Student: An arginine juts from a loop between two strands of this target, a phosphatidylglycerol/phosphatidylinositol transfer protein from Mucorineae.

The target sequence is: MKAAYSFFFTFCVFFQAALAGVFDQLQFMKIISPTNGQSIEIGTNVTIQYAMQPTVYQSTSNGYAKNIVINFHKRTGDQKQEQIENICPTCPLAAKQDQYVTYTKQWTVPTNVTPGSYAFDFVETVQLRRGEITSSETVKVNIVD

The starting minibinder, 78 residues long, is: MKKKYYLLLDQYKSGDKKIINIKIVDDPDDDEYDIVAEINYKYDDDDDYDDALEEVLDYIYDAYGKSPYTDIYLEIIN

Here is the predicted structure of the unmutated complex.
């Protein structure tokens, strides 16, 4: 039996100000809106907003973001259900050296969805030396009448 | 806020590639656990698993372990 390795990372105790998602960020982007738990009326415009991190803050992991996708899907408990819409299959991802670059997308909730639990997936594809990582963070929302 | 999260580690082959799948979850003992993030690392079949695992764990630390807004404890469960 091989020994299990446990990694414990403790970060500074700062109170969270943003609730865009559980972590509200991926390696190269910070998620700004929607926020986790937000209620959104059927048929209304949703402001979807994210910011690309300055390249000076990137780690020595030697990767780069190849693609960002934002998907909308129904949620049942802890599991993703059928995707309803691919909001931007090639979302803008250009970054600057010294500042965040914010991108905003207006998106209308389709009128044919039923009220209930839904989510946006922010999906980042990262090219590394040995392979490719696809990472996603989910922003949970409630669609209401 | 102080929140512990767990890494559910899985590995398998898909075609000519190997995949390390990592789900970041809040309660690994609950069959209805909430998956808060999911990472799939696809790499060449001839690459060493331990090197690939080290690389994807470094990515996870850089992406999630450095958040100034979250106290995160990450534990690998095989």
């Amino acid at each position: 039996m091989k020994a299990a390795y446990s990694f414990f990372f403790t970060f500074c105790v700062f109170f969270q100000a943003a609730l865009a998602g559980v972590f509200d960020q991926l390696q190269f982007m910070k998620i700004i809106s929607p926020t986790n738990g937000q209620s959104i009326e059927i048929g209304t415009n949703v402001t979807i907003q994210y910011a690309m991190q300055p390249t000076v803050y990137q780690s020595t992991s030697n990767g780069y973001a190849k693609n960002i996708v934002i998907n909308f899907h129904k949620r049942t408990g802890d599991q993703k259900q059928e995707q309803i819409e691919n909001i931007c299959p090639t979302c803008p991802l250009a970054a600057k050296q010294d500042q965040y670059v914010t991108y905003t997308k207006q998106w209308t909730v389709p009128t044919n969805v039923t009220p209930g639990s839904y989510a946006f997936d922010f999906v980042e594809t990262v090219q590394l030396r040995r392979g490719e990582i696809t990472s996603s963070e989910t922003v949970k929302v409630n669609i209401v009448d | 806020m102080k929140k512990k999260y767990y890494l559910l580690l899985d590995q398998y082959k898909s075609g000519d590639k190997k995949i390390i799948n990592i789900k970041i979850v809040d309660d690994p003992d609950d069959d209805e656990y909430d998956i808060v993030a999911e990472i799939n690392y696809k790499y060449d079949d001839d690459d060493d698993y331990d090197d690939a695992l080290e690389e994807v764990l470094d990515y996870i630390y850089d992406a999630y372990g450095k958040s100034p807004y979250t106290d995160i404890y990450l534990e690998i469960i095989n």

How do they meet?

Tutor: That arginine is Arg130, and the binder's helix rests against it. The binder's third strand pairs with the target backbone at Glu132, Thr134 and Ser136. Every structure and binding effect here is a model's informed guess, not a measurement.

Student: Is the binder mutation pair p.Asp31Leu + p.Glu75Pro bad news for binding?

Tutor: No, the predicted news is neutral. Neither loop position 31 nor fourth-strand position 75 holds the target, before or after. Binder Tyr33 loses its backbone hydrogen bond to target Asp78 at no evident cost. The start remains the running best.

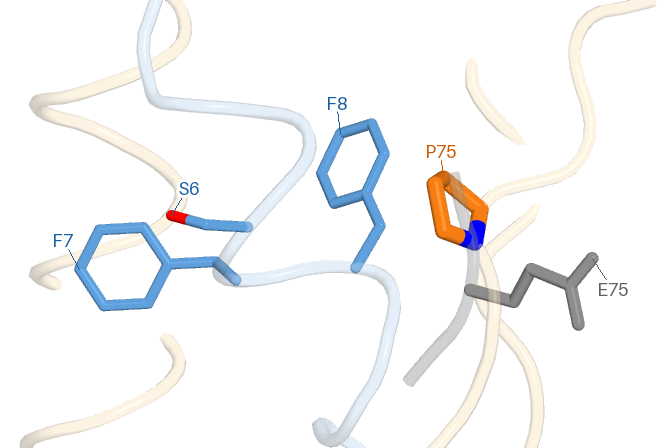
Binder p.Glu75Pro, with the old side chain gray, the new one orange, and target Ser6, Phe7 and Phe8 blue. Each close-up shows one of several predicted models, with close polar atoms joined by dashes; some don't hold up in repeat predictions, and the text doesn't count them.

Student: Is p.Ile35Asn harmful or helpful?

Tutor: Neither, as modelled. The pose shifts, but this loop position makes no lasting target contact, whether hydrophobic or polar.

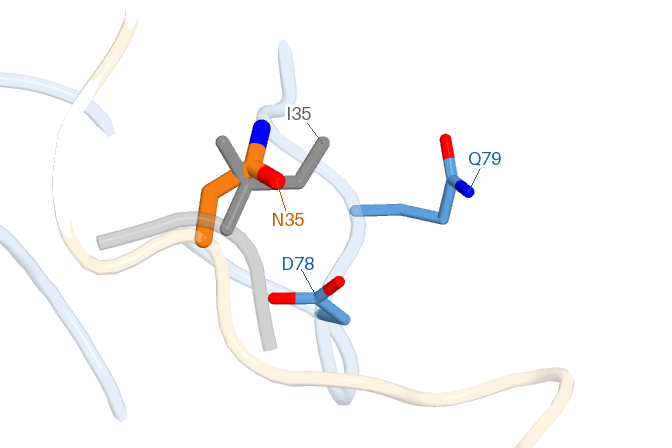
Binder p.Ile35Asn with target Asp78 and Gln79.

Student: Label p.Glu38Tyr + p.Lys42Leu as a gain, a loss or neutral for binding.

Tutor: A predicted loss. The original residues pair their backbones with target Ser136 and Glu132, while this candidate cannot be placed reliably, leaving no new contacts to explain the result.

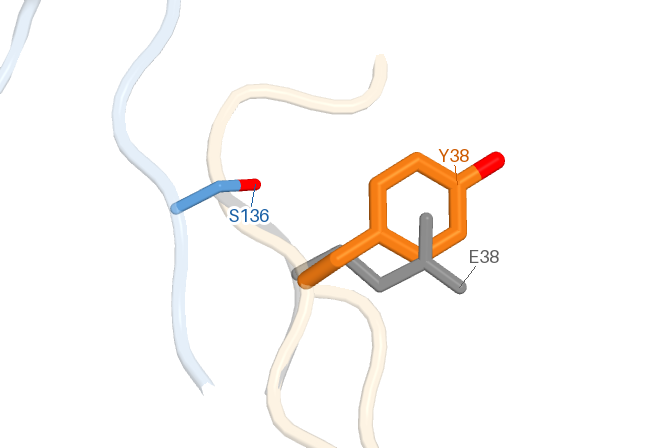
Binder p.Glu38Tyr with target Ser136.

Student: True or false: p.Glu38Asp + p.Leu74Phe strengthens binding.

Tutor: False; predicted binding is essentially unchanged. Position 38 stops pairing with target Ser136, and position 74 leaves target Phe9. A new salt bridge from binder Asp47 to target Arg130 may help compensate.

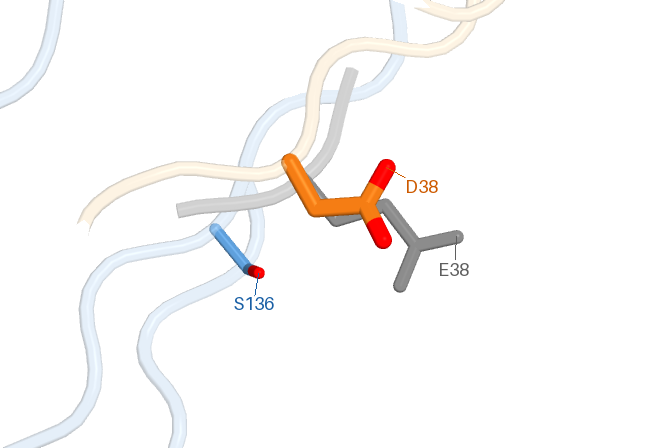
Binder p.Glu38Asp with target Ser136.

Student: Tell me whether p.Leu9Phe + p.Lys42Gln affects binding.

Tutor: It doesn't appear to in the model. Loop position 9 stays off the target, and glutamine at 42 keeps the bond to target Glu132, which uses only backbone atoms.

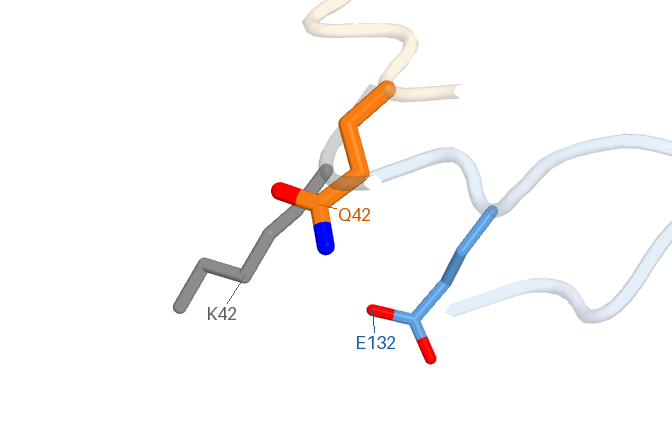
Binder p.Lys42Gln with target Glu132.

Student: Real talk, is p.Val36Trp + p.Ala63Thr bad news?

Tutor: No, it's computed to be neutral. Strand position 36 leaves target Val22 and Phe23 and only grazes Ser136 to Thr138. Helix position 63 loses its backbone bonds to target Gln25 and Gln27, so these contacts seem dispensable.

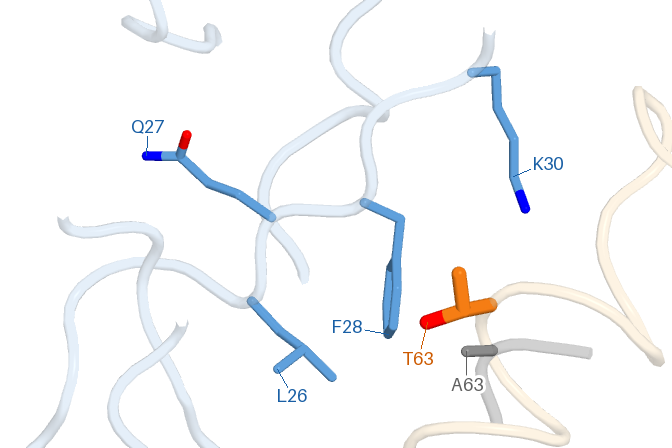
Binder p.Ala63Thr with target Leu26, Gln27, Phe28 and Lys30.

Student: Is p.Met1Ile harmful or helpful?

Tutor: Neither, by prediction. The binder's terminal methionine only brushes target Phe14 and Gln16, and isoleucine finds no regular partner.

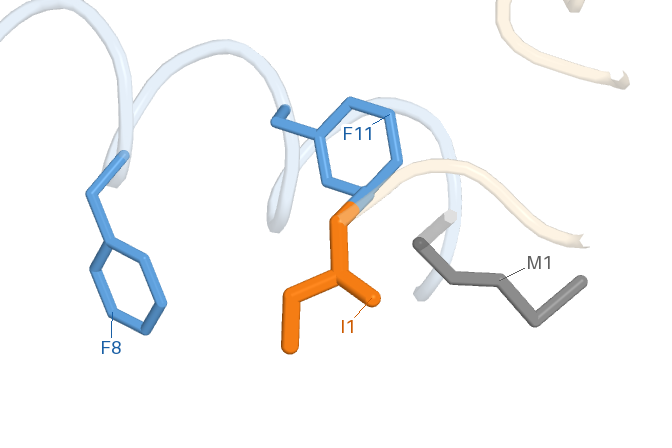
Binder p.Met1Ile with target Phe8 and Phe11, the old binder overlaid on the new pose.

Student: Gain, loss or neutral: how do you label p.Ser67Asp?

Tutor: A predicted gain, and it becomes the running best. The loop serine has no stable target contact, and aspartate merely skims target Val22. The pose shifts, but the contacts don't explain the improvement.

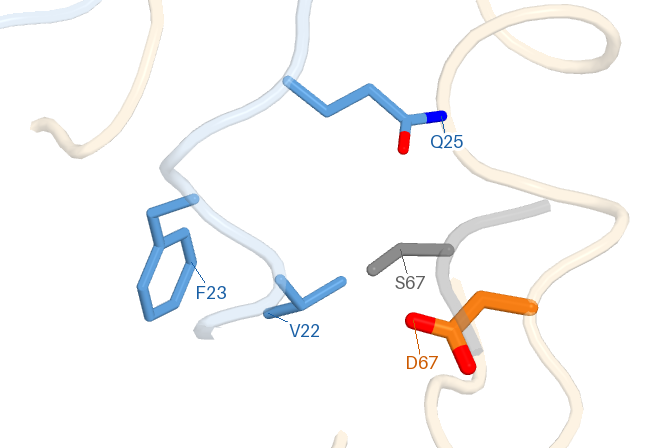
Binder p.Ser67Asp with target Val22, Phe23 and Gln25.

Student: True or false: adding p.Tyr33Pro + p.Ala37Ile strengthens binding.

Tutor: True, modelled binding improves, and both mutations are carried forward. Alanine on the third strand hardly reaches the target, whereas the larger isoleucine nestles against its Phe23 and Glu137. Position 33 still only brushes target Asp78, but binder Asp34 gains a salt bridge to target Arg75. Isoleucine may fill a gap and proline may stiffen the loop; their contributions can't be separated.

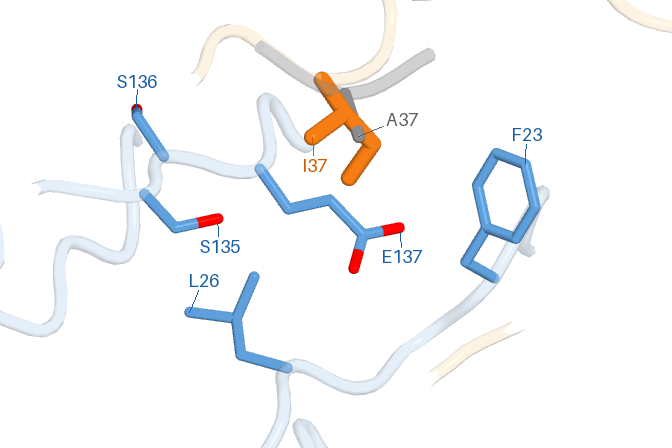
Binder p.Ala37Ile with target Phe23, Leu26 and Ser135 to Glu137.

Student: Tell me whether p.Asn40Tyr affects binding.

Tutor: It seems to: predicted binding weakens. Backbone pairing with target Thr134 survives, but the pose moves and binder Tyr59 loses its hydrogen bond to target Glu124. Perhaps the bulky ring unsettles how the strand sits.

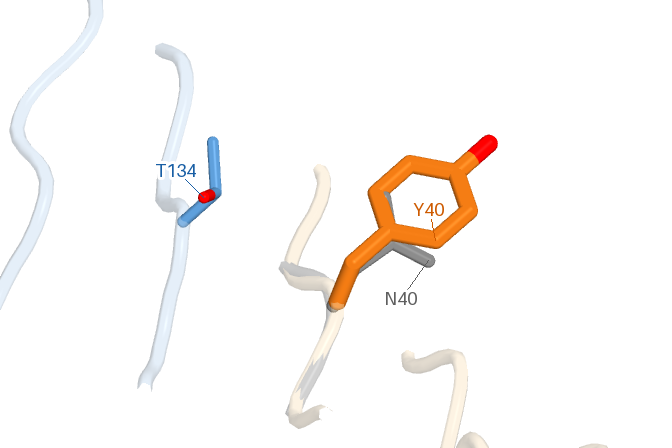
Binder p.Asn40Tyr with target Thr134.

Student: Is p.Asp34Glu + p.Glu55Phe bad news?

Tutor: Yes, binding is expected to suffer. The longer acid at loop position 34 keeps its salt bridge to target Lys140 but loses the one to Arg75. On the helix, phenylalanine cannot pair with target Arg130's charge and lies against Leu128 instead. Binder Tyr59 also loses its hydrogen bonds. Either mutation could be responsible.

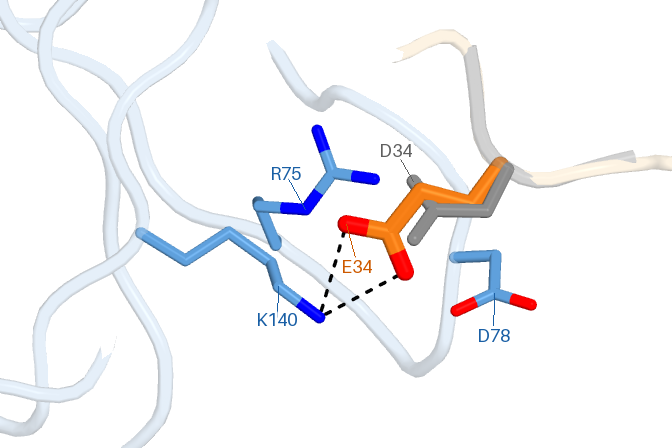
Binder p.Asp34Glu with target Arg75, Asp78 and Lys140.

Student: Is p.Lys42Asp harmful or helpful?

Tutor: Apparently neither, in the prediction. The binder sits differently, with position 42 pairing its backbone with target Arg130 instead of Glu132. The running best keeps lysine.

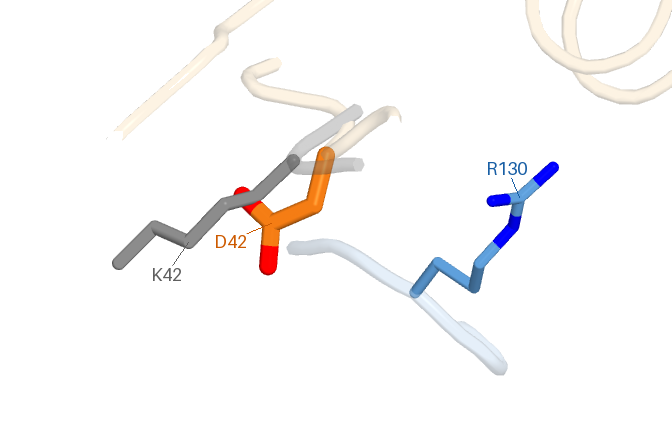
Binder p.Lys42Asp with target Arg130, the old binder overlaid on the new pose.

Student: Label p.Tyr41Glu + p.Tyr59Lys as gain, loss or neutral.

Tutor: A computed loss. On the binder's strand, Tyr41 covers target Leu128 and Gly131 to Ile133, while glutamate scarcely reaches that patch. On the helix, Tyr59 lies against target Ile133 and hydrogen-bonds to Glu124 and Ser135, while lysine just leans on Leu128. Charged chains probably replace broad rings poorly on this partly hydrophobic surface.

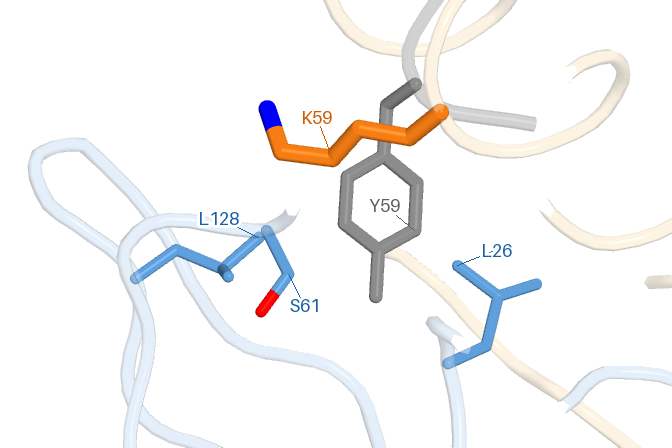
Binder p.Tyr59Lys with target Leu26, Ser61 and Leu128, the old binder overlaid on the new pose.

Student: True or false: p.Ile24Asp strengthens binding.

Tutor: False; predicted binding gets much weaker. This second-strand isoleucine touches target Phe23, while aspartate holds nothing. The strand pairing slips too, putting binder Glu38 opposite target Thr134. A charge in a hydrophobic spot may disturb the binder's own packing.

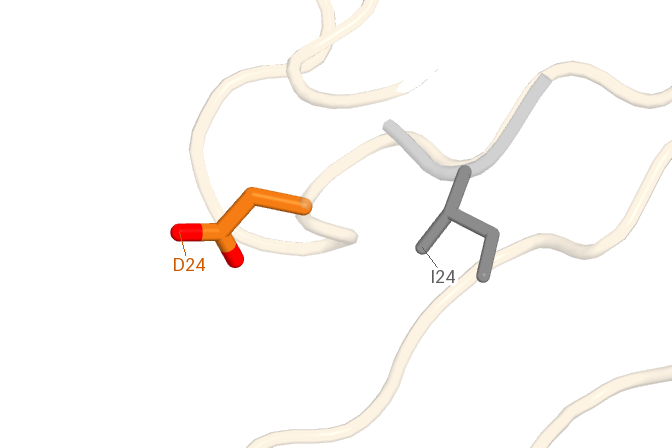
Binder p.Ile24Asp, the old binder overlaid on the new pose, with no target residue near enough to draw.

Student: Tell me whether p.Tyr41Asn + p.Leu74Lys affects binding.

Tutor: It seems to: modelled binding weakens sharply. Asparagine touches target Gly131 and bonds to the Glu132 backbone, but gives up the ring's contact with Leu128 and Ile133. Position 74 loses a faint touch on target Phe23. Lost hydrophobic cover is a plausible cause, though lysine might also upset the binder's fold.

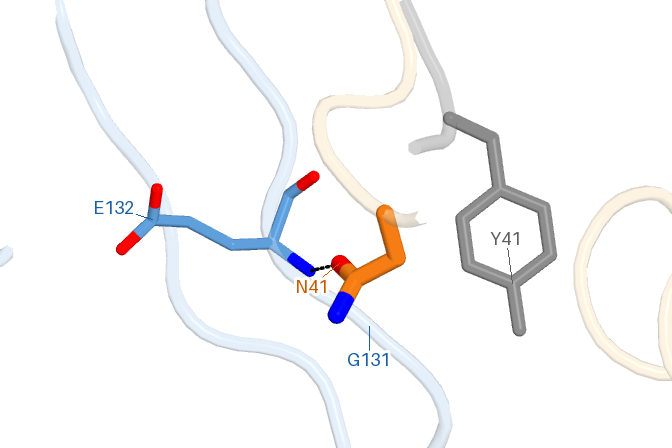
Binder p.Tyr41Asn with target Gly131 and Glu132, the old binder overlaid on the new pose.

Student: Frankly, is p.Glu38His + p.Tyr59Gln bad news?

Tutor: Yes, predicted binding suffers badly. Histidine keeps the backbone pairing with target Ser136. Glutamine reaches target Phe28, Leu128 and Ile133, but hydrogen-bonds to Ser61 instead of Glu124 and Ser135. The missing ring is a suspect, although this candidate doesn't isolate it.

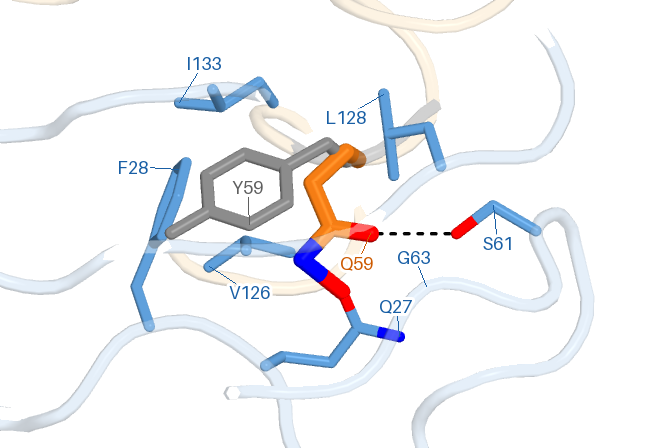
Binder p.Tyr59Gln with target residues including Phe28, Ser61, Leu128 and Ile133, the old binder overlaid on the new pose.

Student: Is p.Leu9Pro + p.Asp47Asn harmful or helpful?

Tutor: Helpful, the model suggests, and both join the running best. Loop position 47 trades its salt bridge with target Arg130 for close packing and hydrogen bonds to that arginine's side chain and backbone. In the shifted pose, binder Tyr41 and Asp44 also bond to that backbone, while binder Tyr5 and Ile24 leave target Phe23. The new network may outweigh the lost charge pair, though proline, still off the target, could contribute indirectly.

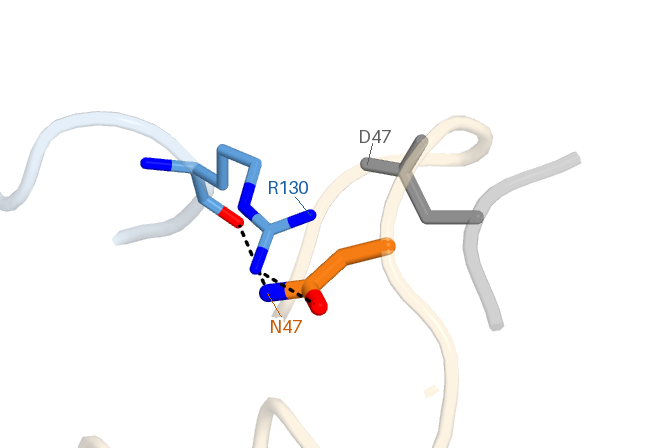
Binder p.Asp47Asn with target Arg130.

Student: Is p.Ile35Asn + p.Asp62Tyr a gain, a loss or neutral?

Tutor: A large predicted loss. Asp62 on the binder's helix touches target Phe28 and Thr60 and hydrogen-bonds to Ser61; tyrosine keeps only Phe28. Some bonds to target Arg130 go too. Asparagine at 35 just grazes target Glu137 and Thr138 and is neutral alone in the starting design, so the likelier cause is a bulky ring replacing a compact hydrogen-bond acceptor.

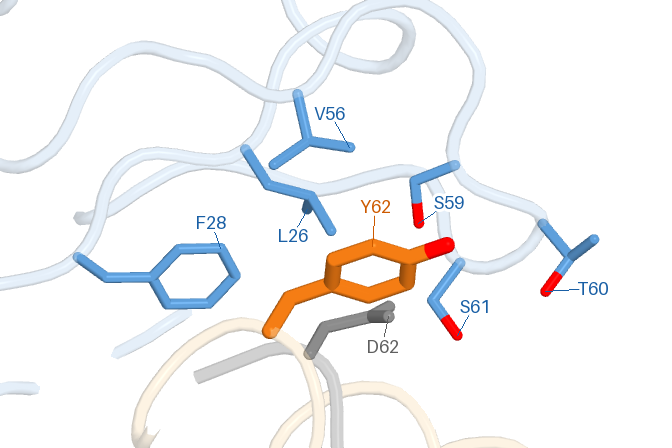
Binder p.Asp62Tyr with target residues including Phe28, Thr60 and Ser61.

Student: Which design is best overall?

Tutor: The one carrying p.Leu9Pro + p.Tyr33Pro + p.Ala37Ile + p.Asp47Asn + p.Ser67Asp, predicted to bind far better than the start, with a confidently modelled interface.

Its sequence is: MKKKYYLLPDQYKSGDKKIINIKIVDDPDDDEPDIVIEINYKYDDDNDYDDALEEVLDYIYDAYGKDPYTDIYLEIIN

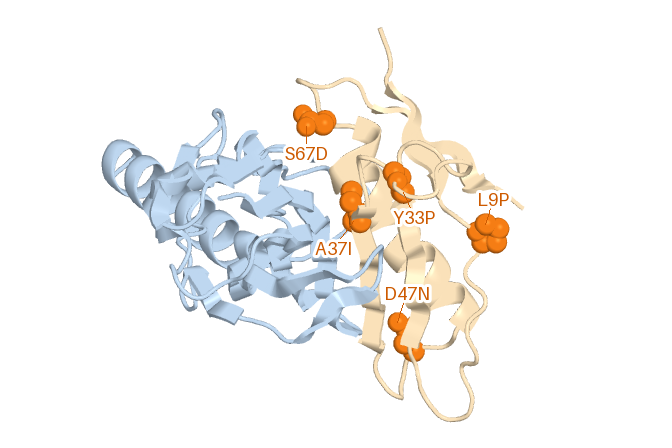
The final complex, with the target pale blue, the binder pale orange, and side chains that differ from the start as orange spheres.

Student: What does this target want from a binder?

Tutor: The predictions favor a strand whose positions 36, 38, 40 and 42 pair with target Thr138, Ser136, Thr134 and Glu132, with isoleucine at 37 against target Glu137. They favor surrounding target Arg130 with hydrogen bonds from binder Tyr41, Asp44 and Asn47, and with acids at 51 and 55. They also favor tyrosines at 41 and 59 to cover target Leu128, Ile133, Val126 and Phe28, and a small acceptor at 62 for target Ser61.

They argue against aspartate at 24 and tyrosine at 40. Less certainly, since those mutations come in pairs, they argue against swapping the tyrosines at 41 and 59 for charged or amide side chains, or putting aromatic rings at 55 or 62.